Binder replacements against a DUF1850 domain-containing protein

The target is a DUF1850 domain-containing protein from Pseudomonadota.

Target sequence: MNAICLLIAGVVHSSLTGQAFTLLWEHSVEKTRWEERYRIVGDRLELIEARVQGLGAGMEPAANAIMDQGWWKWKPERERLSELQLRFSTYAADYRICWPERCAALGSLLDGSLVNGDIVELRPCAAGAAQGAQR

Starting minibinder: DDESVEWVYFHYLGIPLEIEFTSKESLEEIFKKVEKEVKKKVPKKYRKEAIKEAKKAVEKFLKRR

Backbone model:
């Protein structure tokens, strides 16, 4: 059973069961809302669609983007990501994750361990991986 | 294609930085791509720190390969 593991410094803090998830955040400079939908394929992440809401100063959409109900949407080139690396800042980006069970703020899923400047890694894993790492 | 394409995907201040490279590229070549990506997407004020952090993300990725 597939999941997304959330790691800090190689230690798994949460495992979110599912085959897909959406990462939501704010571009801290332009103040635009971003969403990326991912599917888990084997040990990799496939980015299905990216979309951006808002008109940041100097921002131009990708050449293949379409406008849909206030969102610029595009399908990025196919890529196989092994992980996402997100540098945490206490008051920036406002990361949230939605997976089949629910949506939550990134910080709430990391059990108070998050320190400004920490790198949060998102990687495919087997469900229950965090439970096996405790001892 | 005889060489695999890899991506390092790293966020700095909610700015997505995407570094595409192949197994043929040296670390120096990949670091030049980091600098180009940051210059393209990150305001001048934050570029120095963003480059430093993105290079670390690349190095971390490469250690796992």
């Amino acid at each position: 059973m597939n999941a997304i593991c959330l790691l800090i410094a190689g230690v798994v803090h949460s495992s979110l069961t599912g085959q897909a998830f959406t990462l939501l955040w704010e571009h801290s400079v332009e103040k635009t809302r971003w969403e990326e939908r991912y599917r888990i394929v084997g040990d990799r992440l496939e980015l299905i669609e990216a979309r951006v809401q808002g008109l940041g100063a100097g921002m131009e959409p990708a050449a293949n983007a379409i406008m849909d109900q206030g969102w610029w949407k595009w399908k990025p080139e196919r890529e196989r990501l092994s992980e996402l690396q997100l540098r945490f800042s206490t008051y920036a980006a406002d990361y949230r994750i939605c997976w089949p069970e629910r949506c939550a703020a990134l910080g709430s899923l990391l059990d108070g361990s998050l320190v400004n400047g920490d790198i949060v890694e998102l990687r495919p894993c087997a469900a229950g991986a965090a439970q096996g790492a405790q001892r | 294609d005889d060489e695999s394409v890899e991506w390092v995907y790293f966020h700095y201040l909610g700015i997505p930085l995407e570094i595409e490279f192949t197994s043929k590229e040296s670390l120096e070549e990949i670091f030049k791509k980091v600098e180009k990506e940051v210059k393209k997407k990150v305001p001048k004020k934050y570029r120095k720190e963003a480059i430093k952090e993105a290079k670390k993300a690349v190095e971390k990725f490469l250690k796992r390969r």

Every structure and binding outcome here comes from computation, not measurement.

The first mutant, Y9Q/A57L/R64Q, is predicted to diminish binding greatly relative to the starting design, our initial reference. On the binder's first strand, Q9 keeps backbone pairing but trades the tyrosine's contacts with target E36 and L81 for a hydrogen bond to target Y38. On the second helix, L57 only grazes target Q85, Q64 gives up salt bridges to target E83 and E121, and K60 also loses its bridge. Weaker helix anchoring may contribute, though no replacement is isolated.

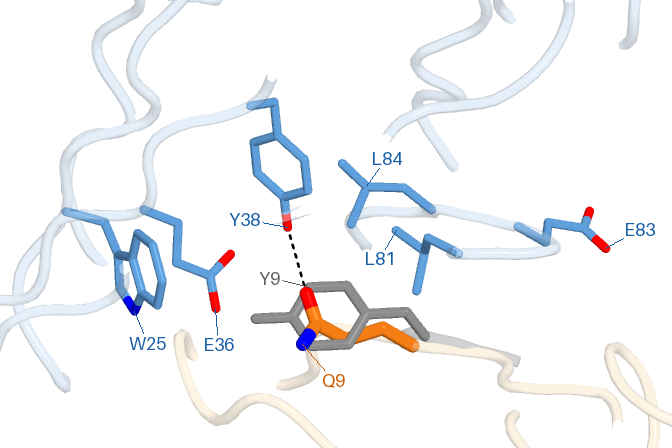
Y9Q near target E36, Y38 and L81, with the old side chain gray, the new one orange and target residues blue. These views use one predicted model apiece and draw its polar contacts as dashes; the discussion ignores those that don't recur across predictions.

P16Q/R64F is much less likely to bind, by the model. Q16, on the binder's second strand, adds target W25 to the proline's contact with W34, and the first strand gains hydrogen bonds to target S82. However, uncharged F64 cannot replace the arginine's salt bridges, a loss that may outweigh these gains.

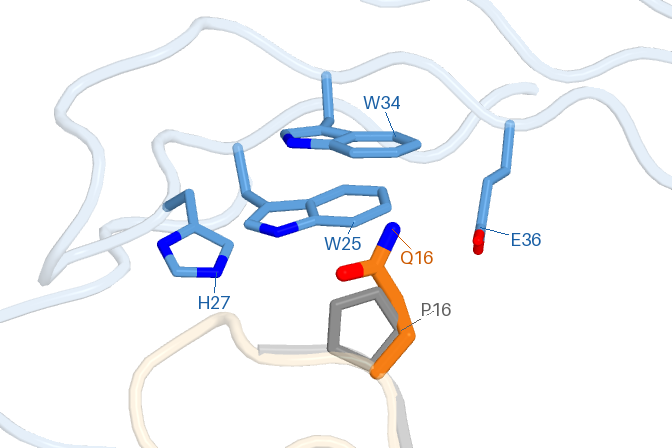
P16Q beside target W25, H27 and W34.

H11W/G14I/Y46V is strongly disfavored by the calculation, which cannot place it reliably. In the reference, binder H11 sits against target W25, L86 and Y95, the backbone of loop residue G14 hydrogen-bonds to target W25, and helix residue Y46 touches target V29. Tryptophan might crowd the site, or isoleucine strain the loop, but the effects cannot be separated.

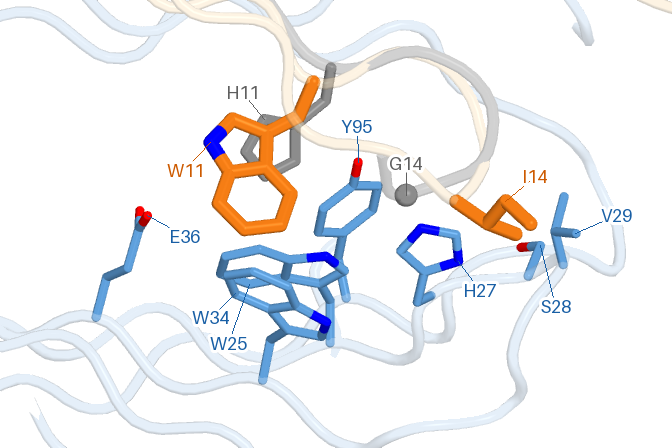
H11W and G14I laid onto the earlier design's pose, near target W25, H27 and Y95.

With F10L/P43Q/K60R, the modelled interaction gets far weaker, and no dependable complex emerges. Binder F10 normally lies against target Q85, R87 and I119, loop residue P43 meets target V29, and K60 pairs with target E121. Arginine preserves the charge, so losing the aromatic face or the rigid proline seems the likelier cause.

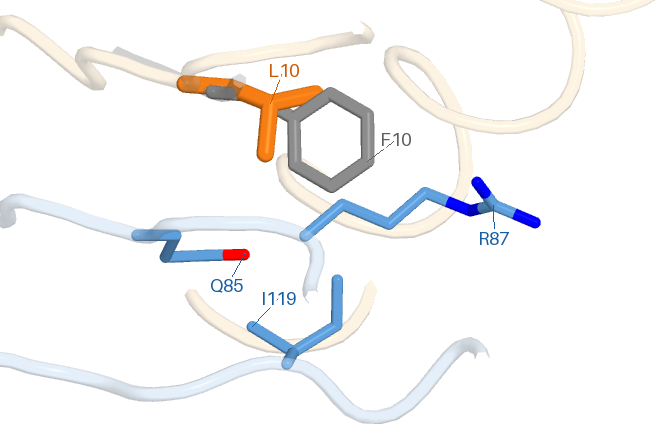
F10L with target Q85, R87 and I119.

E49P/A57E/R64E is predicted to impair binding severely, leaving the binder's position uncertain. All three lie in the second helix. Proline removes the salt bridge to target R87 and tends to break helices, E57 adds bulk and charge near target Q85, and E64 puts an acid where arginine paired with target E83 and E121. Any of these could hurt.

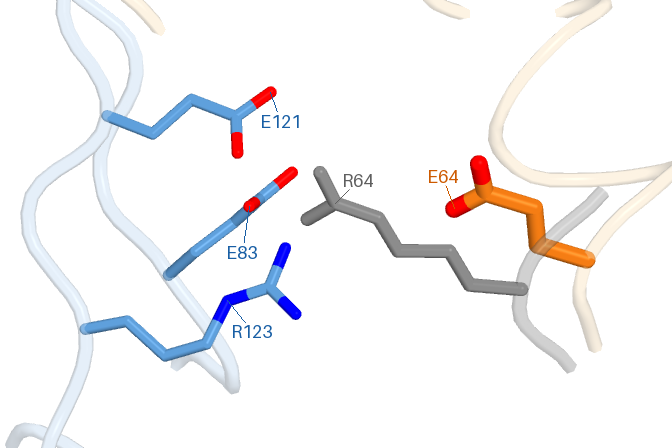
R64E near target E83, E121 and R123.

H11Y alone is far less likely to bind, by the model, and yields no convincing arrangement. The binder's histidine hydrogen-bonds to target Y95 while its backbone pairs with target Q85 and R87. The longer tyrosine apparently is not accommodated in this background, though the contacts do not show why.

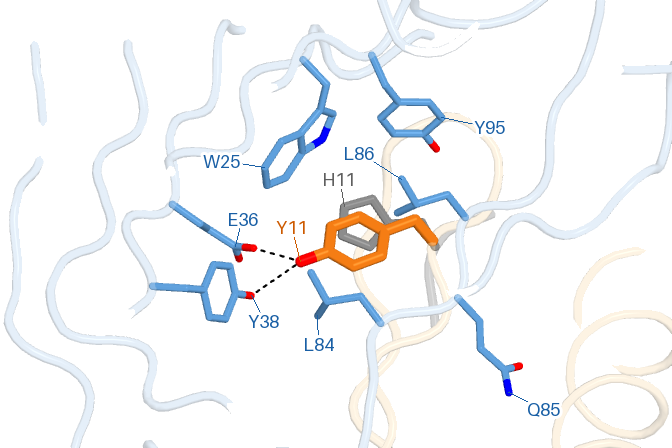
H11Y among target W25, E36, Y38 and Y95.

W7V is predicted to boost binding and becomes the reference. Valine contacts target E79 and L81, just as tryptophan does, so the contacts do not explain the gain. One possibility is that a compact, beta-branched residue better suits this stretch of the binder's first strand.

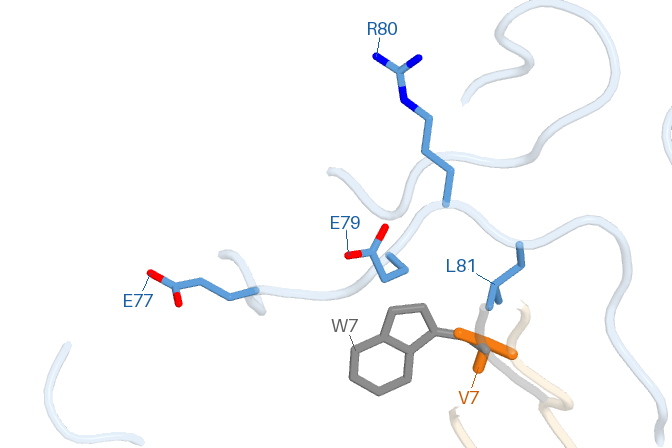
W7V beside target E79, R80 and L81.

H11Y/A57G, built on W7V, is favored by the calculation, and both replacements are carried forward. Binder Y11 keeps the histidine's packing and backbone pairing, reaches further to target L23 and L84, and hydrogen-bonds to target E36 and Y38, while binder Y9 gives up its bond to E36. G57 retains the backbone hydrogen bond to target Q85, and binder residues 5 to 7 gain hydrogen bonds to target R44 and S82. Since H11Y alone fares so poorly, tyrosine seems to need V7, G57 or both, perhaps to let the strand settle closer.

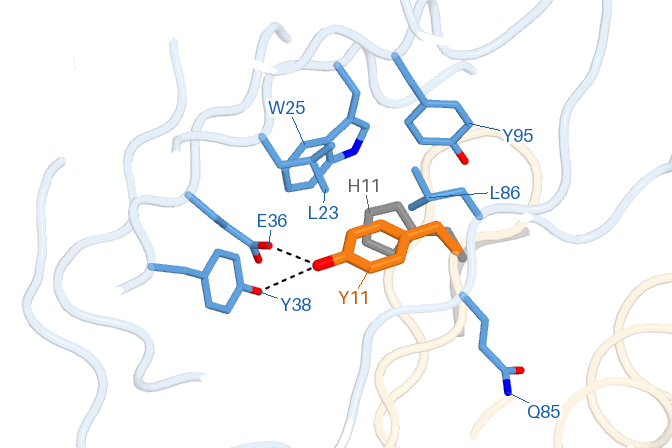
H11Y surrounded by target L23, W25, E36, Y38 and Y95.

For E6R, the modelled interaction gets much weaker, with no trustworthy placement. Binder E6, early in the first strand, forms a salt bridge with target R44 and a hydrogen bond with target S82. Reversing its charge probably turns attraction to R44 into repulsion.

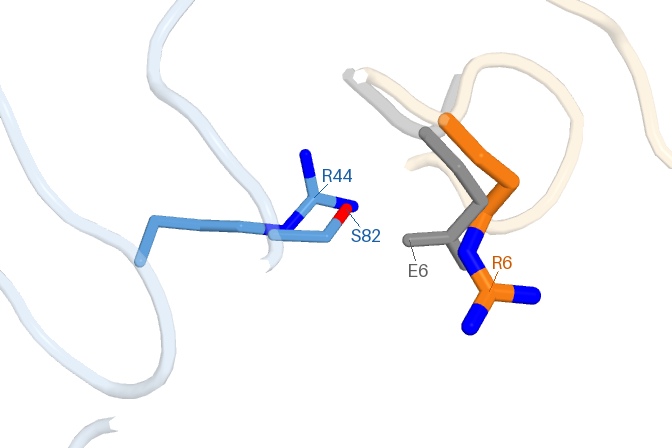
E6R near target R44 and S82.

Y9F leaves predicted binding about the same and is not kept. Binder F9 preserves backbone pairing with target E83 and Q85 and packing against L81 and L84, and adds contact with target R78, while binder Y11 stops packing against target E36. The hydroxyl at position 9 looks dispensable, consistent with its earlier bond to E36 already being gone.

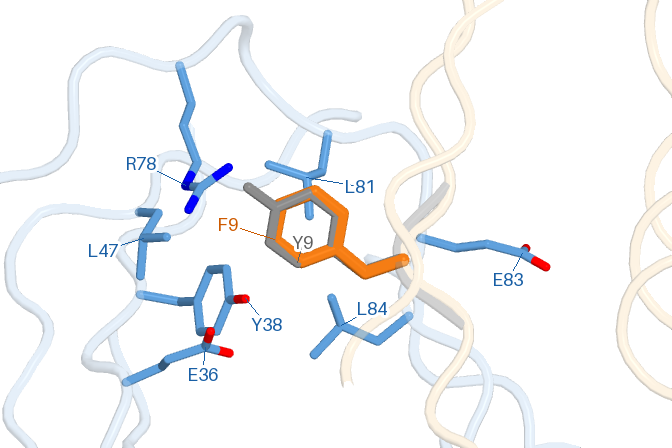
Y9F beside target R78, L81 and L84.

Y11R/E53I/R65E is predicted to diminish binding sharply, and the complex becomes uncertain. Arginine puts a charge into the largely hydrophobic site that binder Y11 fills, and isoleucine removes the helix's E53 salt bridge to target R87. Terminal R65 has no lasting target contact, so suspicion falls mainly on the other two.

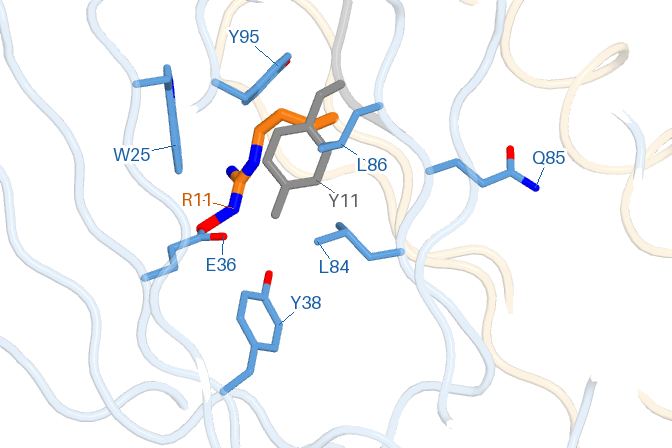
Y11R among target W25, E36, L86 and Y95.

F10V/L13M/E49R is heavily disfavored by the calculation, which finds no reliable binding mode. Valine offers less surface than binder F10 for covering target Q85, R87 and I119, and R49 brings positive charge to a former salt-bridge partner of R87. Binder loop residue L13 bonds to target S28 through its backbone, which methionine could also do, so it seems the least likely cause.

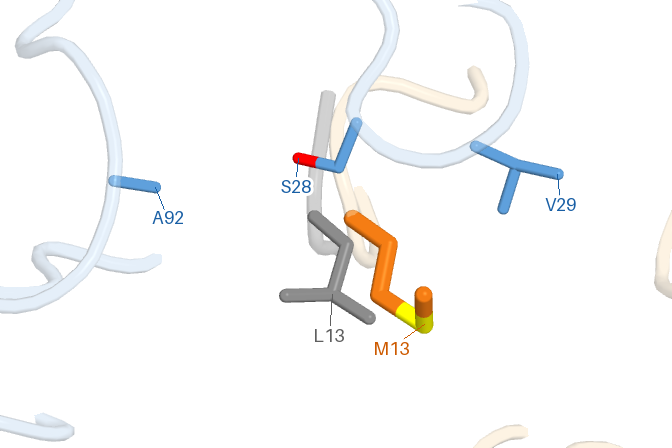
L13M near target S28, V29 and A92.

E3D/R65K makes no appreciable difference to predicted binding, and the reference stays. Both replacements conserve charge at the binder's ends, and neither position holds a persistent target contact before or after.

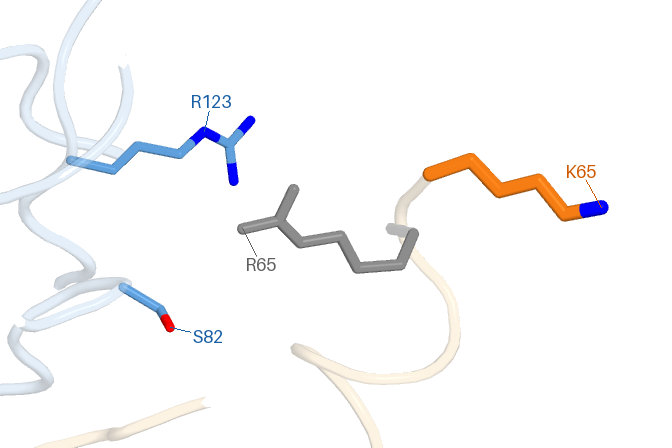
R65K with target S82 and R123.

With V8I/E53Q, the modelled interaction is essentially unchanged, so neither is adopted. On the binder's first strand, I8 keeps valine's contact with target Q85 but not E83. Q53 loses the salt bridge to target R87 and only brushes R87, G117 and I119. That bridge therefore seems nonessential, unless I8 compensates.

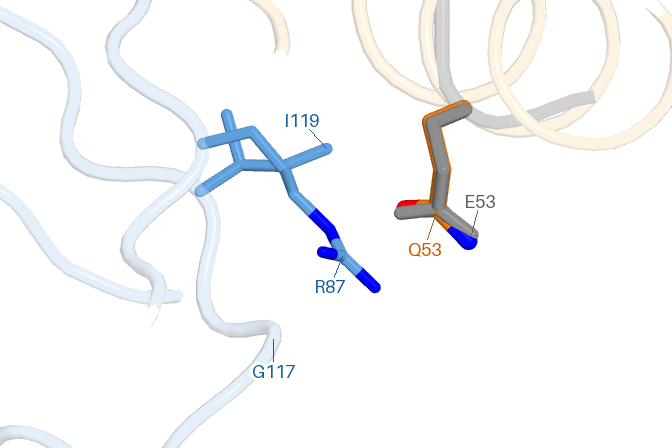
E53Q near target R87, G117 and I119.

E53G is predicted to impair binding substantially. Glycine loses both packing and charge pairing with target R87, retaining only faint contact with I119, and binder Y11 loses its backbone hydrogen bond to target Y95. Given the tolerance for glutamine, the problem is probably missing side-chain bulk or a less stable helix, more than missing charge.

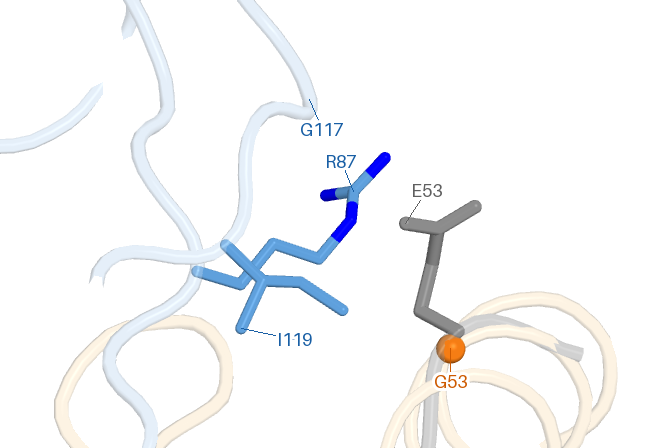
E53G with target R87, G117 and I119.

E6D/E20R/K60S is more likely to bind, by the model, and becomes the reference. Binder D6 keeps the interactions with target R44 and S82 and adds packing against S82. On the second strand, R20 switches the salt bridge from target R78 to E79, possibly offsetting repulsion between E79 and binder E18. S60 hydrogen-bonds to target E121, whereas the lysine had come to rest against I119. Binder V7 picks up contact with target E79, and Y11 loses packing against E36 but keeps the hydrogen bond. No single replacement can be credited.

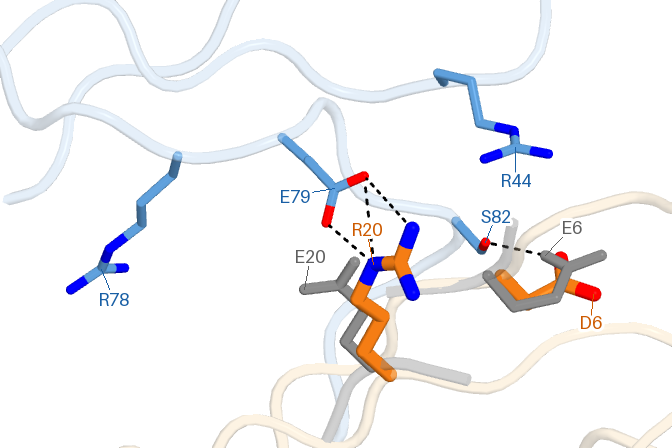
E6D and E20R with target R44, R78, E79 and S82.

V8T/I15W/R65D is predicted to diminish binding greatly, with no well-defined complex. Threonine makes the binder's contact with target E83 and Q85 more polar, tryptophan adds considerable bulk where second-strand I15 meets target H27, and D65 reverses a charge with no steady partner. Crowding near H27 is plausible but unproven.

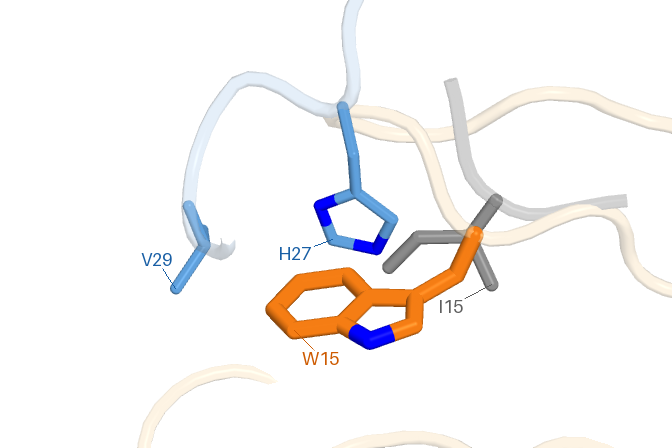
I15W beside target H27 and V29.

P43T is strongly disfavored by the calculation. The binder's proline rests against target V29, whereas threonine makes no sustained contact, and binder Y11 loses its backbone hydrogen bond to target Y95. Proline may both supply a small hydrophobic contact and hold this loop in shape.

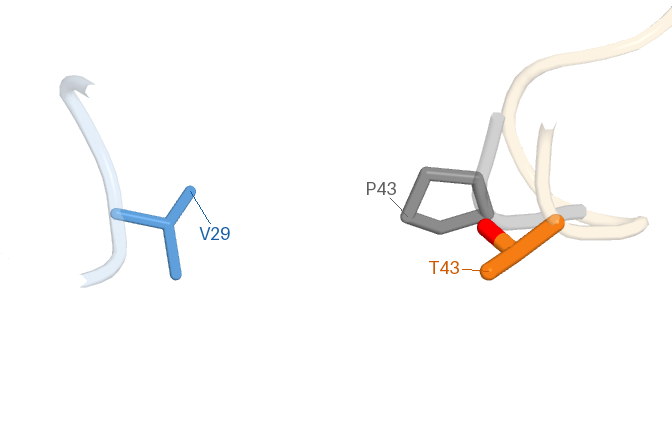
P43T next to target V29.

Y9L is about as likely to bind as the reference, by the model, and is not kept. Leucine loses the hydrogen bond that binder Y9 now makes to target R78, but maintains backbone pairing and packing against R78 and L81, and adds L84. As with phenylalanine, a sizeable hydrophobic side chain appears sufficient.

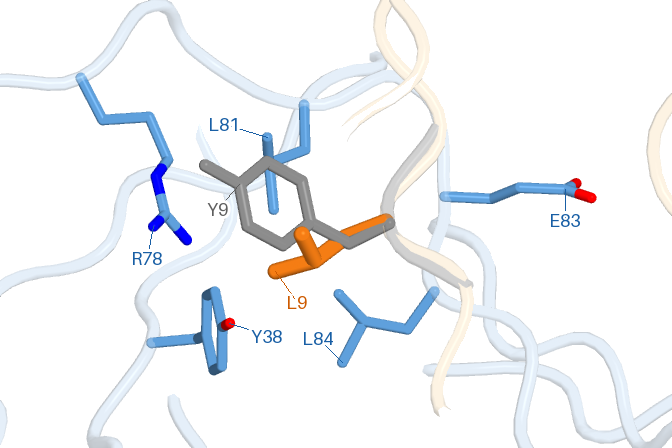
Y9L beside target R78, L81 and L84.

The best design overall carries E6D/W7V/H11Y/E20R/A57G/K60S and is predicted to bind far better than the start, with a confidently modelled interface.

Final minibinder: DDESVDVVYFYYLGIPLEIRFTSKESLEEIFKKVEKEVKKKVPKKYRKEAIKEAKKGVESFLKRR

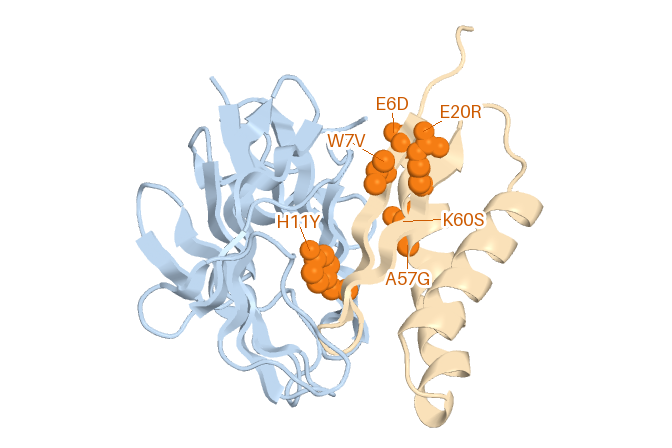
The whole final complex, with the target pale blue, the binder pale orange and side chains that differ from the start as orange spheres.

The predictions favor a binder whose first strand pairs with the target backbone from S82 to R87. Along that strand, they favor an acid at binder position 6 facing target R44, valine over tryptophan at 7, and tyrosine, phenylalanine or leucine at 9 against target L81. Binder F10 covers target R87 and I119, although its replacements are never tested alone. Tyrosine at 11 fills the site lined by target L23, W25, L86 and Y95 and hydrogen-bonds to E36 and Y38, but is favored only alongside V7 and G57.

Around that strand, the predictions favor proline at binder 43 against target V29 and glutamate, or perhaps glutamine, at 53 near target R87. The best design also pairs binder E49 with target R87, R20 with E79, S60 with E121, and R64 with E83 and E121, though these contributions are not isolated.

The clearest things to avoid, by the model, are arginine at binder 6, threonine at 43, glycine at 53 and tyrosine at 11 in the starting background. Evidence from combined mutants also cautions against shrinking F10, placing tryptophan or arginine at 11, enlarging G14 or I15, and removing the charge pairs at 49 and 64.